Designing an antibody Fv against a DUF6455 protein

The target is a DUF6455 domain-containing protein from Rhodobacterales, possibly just one domain of it.

Target sequence: MKPMGSLTEHYWLVQRMAKALGCDTAQAVEEGRLDPQEWAEMVTRCRGCQVTCACRDWLARAELEEAPRAEAIGGCENALVFAEL

Starting Fv: VH: QVQLVQSGAEMKKPGASVKVSCKASGYTFTNRLFHWVRQAPGQGLEWMGWINPSRGRTNYAQKFQDWVTMTRDTSINTAYMELRLRSDDTAVYYCARRNRRSSGFALDDWGQGTLVTVSS VL: DIQMTQSPSFLSASVGDRVTITCRASQGIGRYAAWYQQKPGKAPKLLIYAADKLLRGVPSRFGGSGSGTEFTLTISSLQPEDFATYYCQQGFSLLPTFGPGTKVEIK

Backbone model:
């Protein structure tokens, strides 16, 4: 098994992806729409991501846009959770 | 215990619309997407779309894009699928939801199904 | 859309037989395959998620395997109550899709 990516890096990638999609993960946890353990699992899934370089480039472009994007980058392991947030 | 209870069977003519309801209990209604899946007699399962009941956002299969409208009423924990009917839309219509976020869109819980018959 | 195919479309087997059903995706779906059992007049019932994880309450004779584009459902010792149609489903994309189904008859 290959080593997982950095916890700190992927925590911020998840947060940046959430913002790019118009999702607030902290608010979702506060409102009971996302279990705190599920939040931690999102970060863990992101650390195993196969598209990290493309993800960073995707986010850089999305962050220049006014409107949230409708869908996460292709291959994002958390795209389906974001669809529920 | 999660339960998805659907409205009863409908008989309609081509050109009419049908609105099938799915009432949820046993979990927080707004926390999971509602999926709609249909099955024509003797045929396989066909995914139609989902609705995010928190935000009202929908995602439809391309085949149904101009024909289906999915809505919800959070005050009564109920999702709706409305379809503008054509003669080949006779099917059992199911609502379903996923529970496990680590499993992709695997659908854990299903309604009992609603038969919609379209007769000329 | 990610298309799912299944083989065989139909099979007939005896109680006690090992049964294998195969599902293929038109593109990689990771481990995000699910398997459902459906009996006549009933809603589908989820058996396996994430390719190989049995849902609680599903008998241990059911097993799943695969990743990427090819997945299998195995019933190690077929029982009379396993007469049903089995569907695979990709749960990878925002637009999930089902395979066409495999009808299993017990002879």
């Amino acid at each position: 098994m290959k080593p997982m990516g950095s916890l700190t890096e992927h925590y911020w990638l998840v947060q940046r992806m959430a913002k790019a999609l118009g999702c607030d993960t902290a608010q979702a946890v506060e409102e009971g729409r996302l279990d705190p353990q599920e939040w931690a699992e999102m970060v863990t899934r992101c650390r195993g991501c196969q598209v990290t370089c493309a993800c960073r480039d995707w986010l850089a472009r999305a962050e220049l846009e006014e409107a949230p994007r409708a869908e996460a980058i292709g291959g994002c392991e958390n795209a389906l959770v974001f669809a529920e947030l | 215990q999660v339960q998805l209870v659907q409205s009863g069977a409908e008989m309609k003519k081509p050109g009419a619309s049908v609105k099938v309801s799915c009432k949820a209990s046993g979990y927080t209604f707004t926390n999971r997407l509602f999926h709609w899946v249909r099955q024509a007699p003797g045929q396989g399962l066909e995914w139609m779309g989902w609705i995010n009941p928190s935000r009202g956002r929908t995602n439809y299969a391309q085949k149904f894009q101009d024909w289906v409208t999915m809505t919800r009423d959070t005050s009564i924990n109920t999702a709706y699928m409305e379809l503008r009917l054509r003669s080949d839309d006779t099917a059992v219509y199911y609502c379903a939801r996923r529970n496990r976020r680590s499993s992709g869109f695997a659908l854990d819980d299903w309604g009992q199904g609603t038969l919609v018959t379209v007769s000329s | 859309d990610i298309q799912m195919t299944q083989s065989p479309s139909f099979l007939s087997a005896s109680v006690g037989d090992r049964v294998t059903i195969t599902c293929r995706a038109s593109q990689g779906i990771g481990r995000y395959a699910a398997w459902y059992q459906q009996k006549p007049g009933k809603a589908p019932k989820l058996l396996i998620y994430a390719a190989d994880k049995l849902l609680r309450g599903v008998p241990s004779r059911f097993g799943g395997s695969g990743s990427g584009t090819e997945f299998t459902l195995t019933i190690s010792s077929l029982q009379p109550e396993d007469f049903a149609t089995y569907y695979c489903q990709q749960g990878f994309s925002l637009l999930p899709t089902f395979g066409p189904g495999t009808k299993v008859e017990i002879k």

The site includes the target's helical Glu38, Leu80, Val81, Ala83 and Glu84, and loop residues Gly32, Arg33 and Glu71. Numbering is sequential along each chain. Antibody residues are labelled heavy-chain or light-chain; unlabelled residues are the target's. All structures and binding outcomes here are computed, not measured.

The first step is heavy-chain Ser54→His / light-chain Gly30→Ser, where neither residue has a steady target contact. Predicted binding is stronger, and this becomes the working design. The histidine rests against Arg33 while the new serine makes no steady contact, so the ring is the likelier contributor, though neither swap is tested alone.

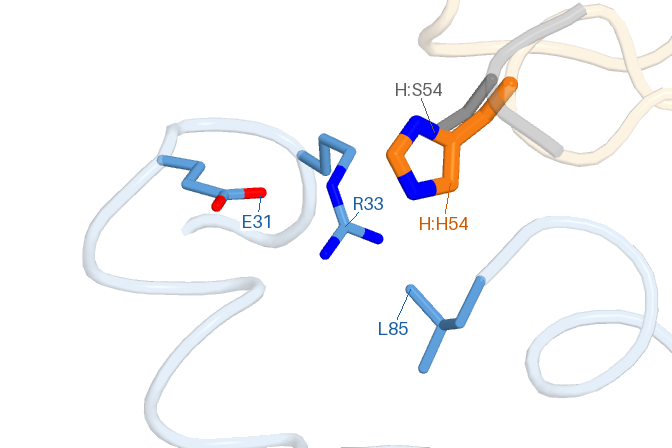
Heavy-chain Ser54→His near Glu31, Arg33 and Leu85, with the old side chain gray, the new orange and the target blue. The close-ups each come from a single predicted structure, whose polar contacts are dashed; the description keeps to bonds found in a majority of the models.

Next comes heavy-chain Arg101→Gly / Phe105→Tyr. The arginine forms salt bridges with Glu38 and Glu84, hydrogen-bonds to the Arg33 backbone and contacts Val81; the phenylalanine lies against Leu80. The pair gives weaker predicted binding. Tyrosine adds Arg45, Glu77 and Val81, but glycine only grazes the target, and the lost charge pairing probably outweighs the gain.

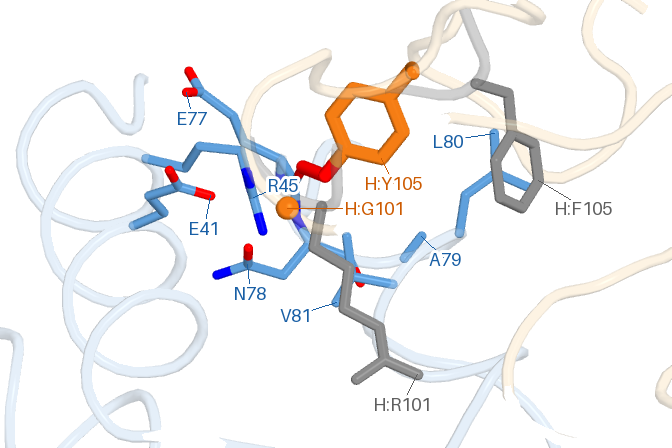
Heavy-chain Arg101→Gly / Phe105→Tyr near Arg45, Glu77, Leu80 and Val81, with the old binder overlaid on the new pose.

Heavy-chain Thr28→Leu / Gly104→Pro replaces a threonine with no steady contact and a glycine that brushes Leu80. Predicted binding weakens. Leucine hardly reaches Glu31, while proline settles against Arg45 and Val81. The contacts do not explain the loss, though proline may constrain CDR-H3.

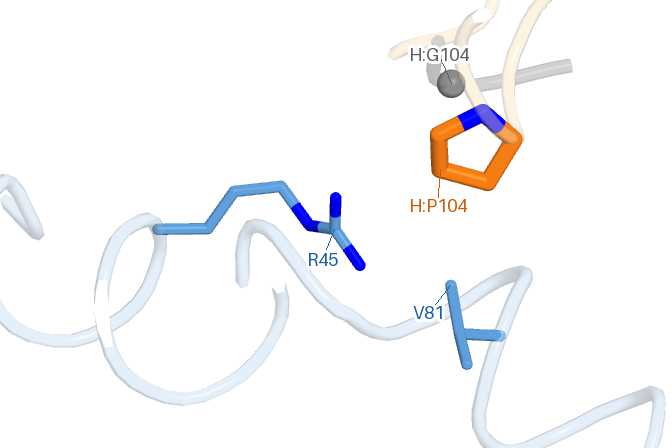
Heavy-chain Gly104→Pro near Arg45 and Val81, with the old binder overlaid on the new pose.

In heavy-chain Asn31→Ser / light-chain Ser93→Thr, the asparagine hydrogen-bonds to the Gly32 backbone and contacts Arg33, and the serine skims Leu80. Predicted binding is much stronger, and both swaps join the working design. The new serine keeps Arg33 and the threonine still skims Leu80. Heavy-chain Thr28, Thr30 and Arg101 gain contact with Gly32, Arg33 and Glu38 respectively. A smaller side chain may let CDR-H1 sit closer, but the swaps' effects cannot be separated.

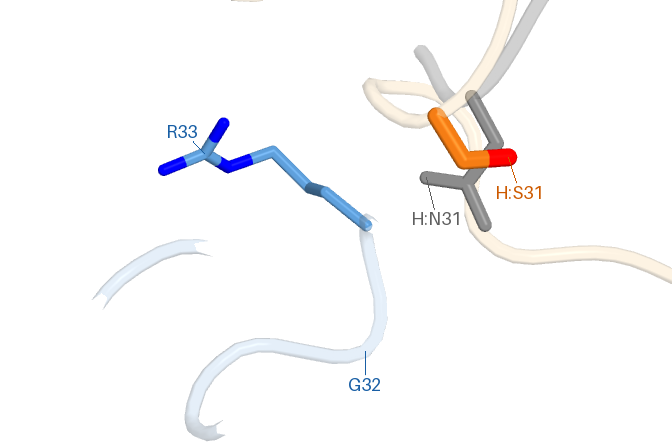
Heavy-chain Asn31→Ser beside Gly32 and Arg33.

Heavy-chain Asn52→Val / Phe105→Leu alters an asparagine bonded to the backbones of Ala83 and Glu84, and the ring on Leu80. The result is much weaker predicted binding. Leucine retains Leu80, but valine merely leans on Glu84. Its side chain cannot hydrogen-bond, a plausible cause.

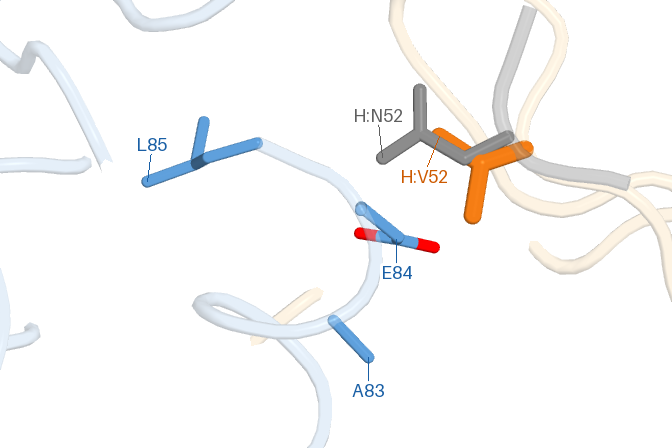
Heavy-chain Asn52→Val near Ala83, Glu84 and Leu85.

The following step, heavy-chain Arg32→Gly / Arg98→Gln, changes salt-bridge partners of Glu38 and Glu84 respectively. Predicted binding is far weaker, and the model cannot place the antibody with confidence. Removing two positive charges from this acidic patch is the likely reason.

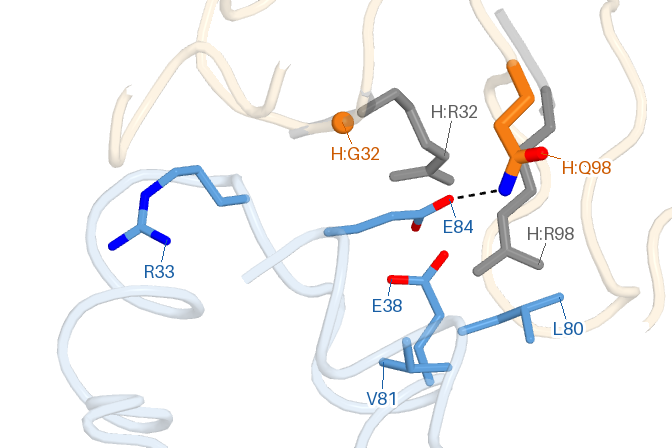
Heavy-chain Arg32→Gly / Arg98→Gln with Arg33, Glu38 and Glu84.

With heavy-chain Thr28→Glu / Ser31→Arg, the outgoing threonine touches Gly32 and bonds to its backbone, and the serine lies on Arg33. Predicted binding comes out weaker. Arginine keeps Arg33 and adds salt bridges to Asp35 and Glu38, but glutamate only brushes Glu31 and Gly32. Losing the close fit at Gly32 may cost more than the bridges return.

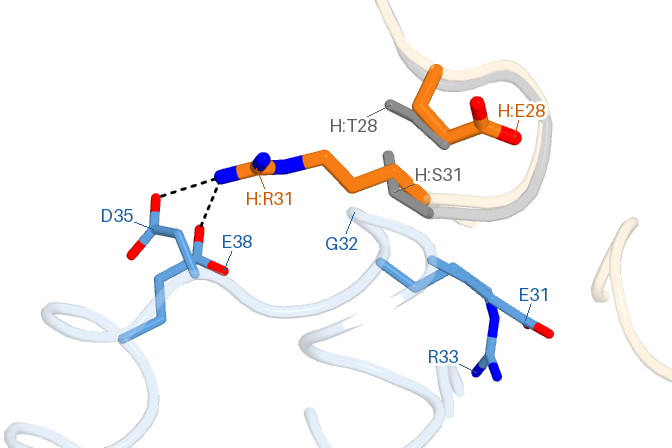
Heavy-chain Thr28→Glu / Ser31→Arg near Gly32, Arg33, Asp35 and Glu38.

Heavy-chain Ser102→Ala / light-chain Leu94→Ala involves a serine grazing Arg45 and a leucine set against Glu71 and Leu80. Binding is predicted to be much weaker. The heavy-chain alanine has no steady contact and the light-chain one scarcely reaches Ala79. Leaving the hydrophobic Leu80 less covered probably contributes.

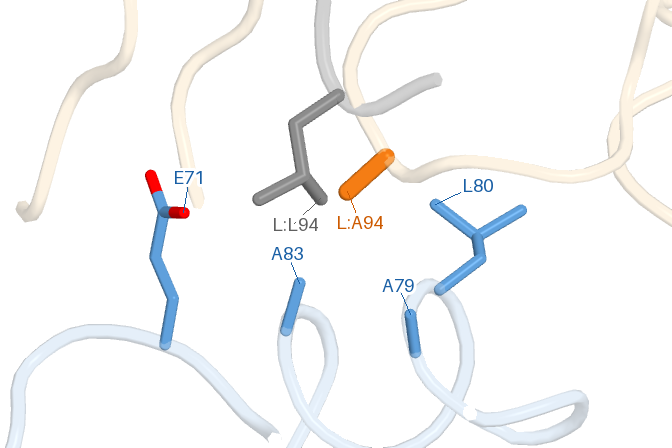
Light-chain Leu94→Ala near Glu71, Ala79 and Leu80.

Heavy-chain Ser31→Arg / Arg32→Lys changes the serine on Arg33 and the arginine paired with Glu38. Predicted binding weakens sharply. The new arginine again bridges to Asp35 and Glu38, while lysine loses Glu38 and just brushes Glu84. Positive charge alone seems insufficient at heavy-chain position 32, where arginine's reach and broad tip may matter.

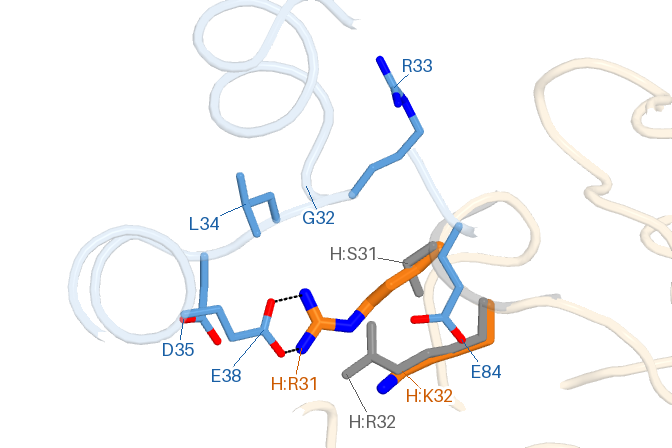
Heavy-chain Ser31→Arg / Arg32→Lys near Asp35, Glu38 and Glu84.

In heavy-chain Thr28→Pro / light-chain Tyr32→Ile, the threonine holds Gly32 and the tyrosine has no steady partner. Much weaker binding is predicted. Isoleucine picks up Glu77, but proline only skims Glu31 and Gly32, and heavy-chain Thr30 loses Arg33. Proline cannot donate a hydrogen bond and may unsettle CDR-H1.

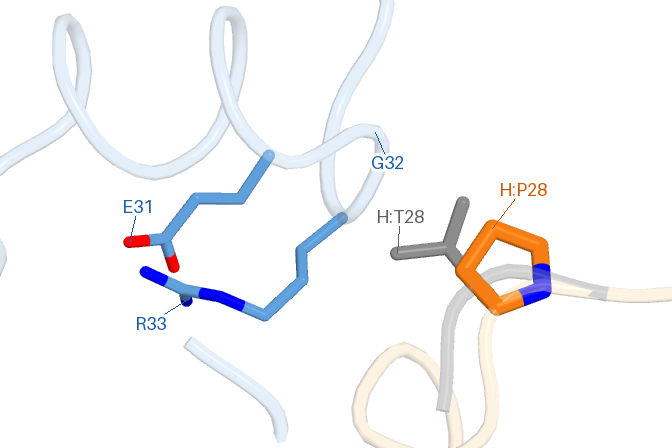
Heavy-chain Thr28→Pro near Glu31, Gly32 and Arg33.

Heavy-chain His54→Tyr / Arg101→Gly exchanges the ring on Arg33 and the arginine spanning Glu38 and Glu84. Predicted binding is weaker. Tyrosine stays on Arg33 and adds a hydrogen bond to it, while glycine barely meets Glu38 and Glu41. The missing salt bridges again seem to dominate.

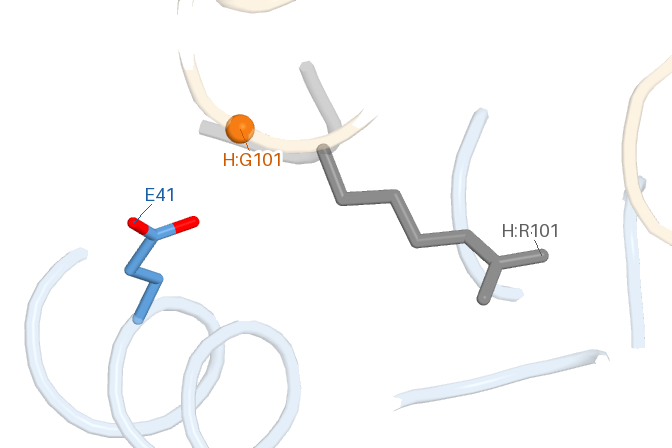
Heavy-chain Arg101→Gly near Glu41, with the old binder overlaid on the new pose.

Heavy-chain Leu33→Phe / light-chain Gly91→Ser follows. The leucine sits on Ala83 and Glu84, and the glycine grazes Leu80. This step weakens predicted binding. Serine also grazes Leu80, and phenylalanine keeps both contacts, adding a bond from its backbone to Glu84. However, heavy-chain Trp50 loses Ala83 and heavy-chain Asn52 loses its Glu84 bond, suggesting that the ring crowds them.

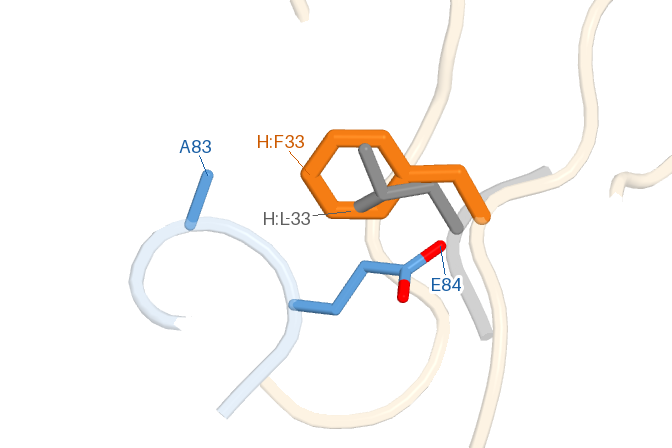
Heavy-chain Leu33→Phe beside Ala83 and Glu84.

Heavy-chain Asn52→Ile / light-chain Tyr32→Asp replaces the asparagine bonded to Ala83 and Glu84, and the tyrosine without steady contacts. Predicted binding is much weaker, with no reliable bound structure. Like valine, isoleucine cannot supply those bonds, and aspartate may be unwelcome near an acidic surface.

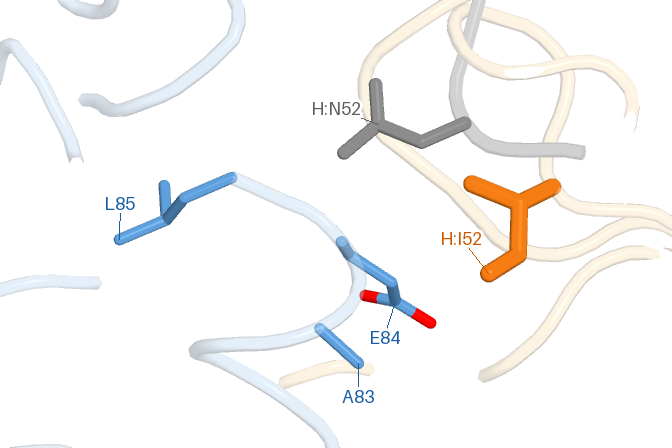
Heavy-chain Asn52→Ile with Ala83, Glu84 and Leu85.

In heavy-chain Arg101→Val / light-chain Leu94→Phe, the arginine bridges Glu38 and Glu84, and the leucine covers Glu71 and Leu80. Predicted binding turns far weaker. Phenylalanine extends to Ala79 and Ala83, and valine still touches Glu38 and Val81, but both salt bridges and the Arg33 backbone bond are gone. Nonpolar contact apparently cannot replace them.

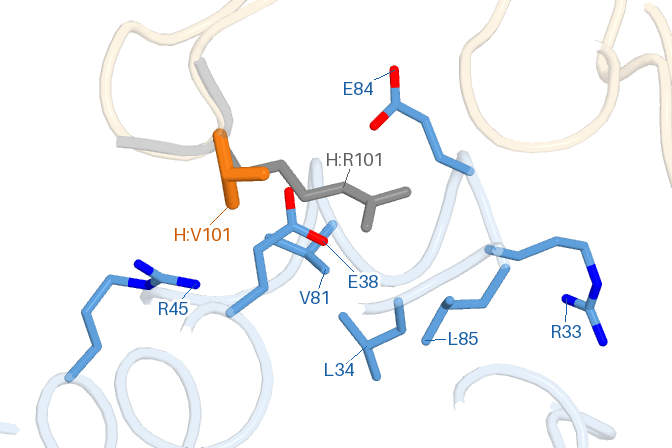
Heavy-chain Arg101→Val near Arg33, Glu38, Val81 and Glu84.

Heavy-chain Ser31→Thr / Ser102→Asp changes one serine on Arg33 and another brushing Arg45. Predicted binding ends up weaker. Both replacements keep those contacts, but heavy-chain Thr28 and Thr30 no longer nestle against Gly32 and Arg33. The extra methyl may hold the loop away, although aspartate could share the blame.

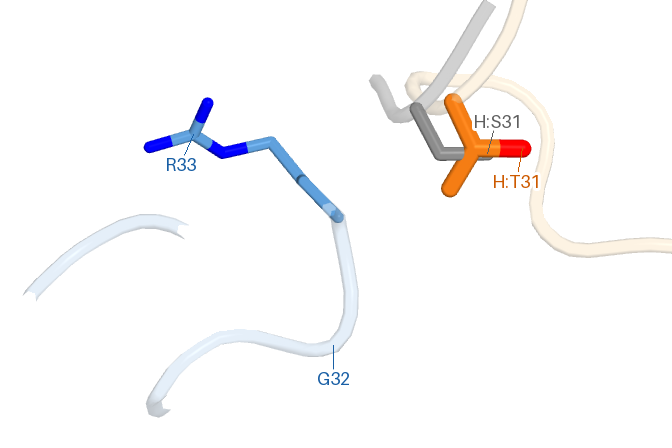
Heavy-chain Ser31→Thr beside Gly32 and Arg33.

The best design overall carries heavy-chain Asn31→Ser / Ser54→His and light-chain Gly30→Ser / Ser93→Thr. Its predicted binding is much stronger than the starting Fv's, and the modelled interface is moderately confident.

Final Fv: VH: QVQLVQSGAEMKKPGASVKVSCKASGYTFTSRLFHWVRQAPGQGLEWMGWINPHRGRTNYAQKFQDWVTMTRDTSINTAYMELRLRSDDTAVYYCARRNRRSSGFALDDWGQGTLVTVSS VL: DIQMTQSPSFLSASVGDRVTITCRASQGISRYAAWYQQKPGKAPKLLIYAADKLLRGVPSRFGGSGSGTEFTLTISSLQPEDFATYYCQQGFTLLPTFGPGTKVEIK

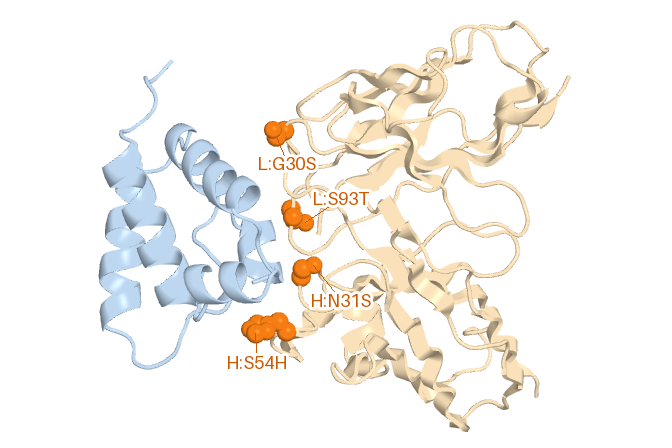
The final complex, with the target pale blue, the antibody pale orange and the changed side chains as orange spheres.

For this target, the predictions favor arginines at heavy-chain 32, 98 and 101, facing Glu38 and Glu84. At the Gly32–Arg33 loop they favor heavy-chain Thr28, a small serine at heavy-chain 31 and histidine at heavy-chain 54. Heavy-chain Asn52 supplies hydrogen bonds to the target backbone, while heavy-chain Leu33, Trp50 and Phe105 and light-chain Leu94 give hydrophobic cover to Ala83 and Leu80. The predictions argue against replacing those arginines, nonpolar residues at heavy-chain 52, extra bulk at heavy-chain 31 or 33, and trading existing polar bonds for more contact elsewhere. Because every step pairs two swaps, each single-position preference remains an inference.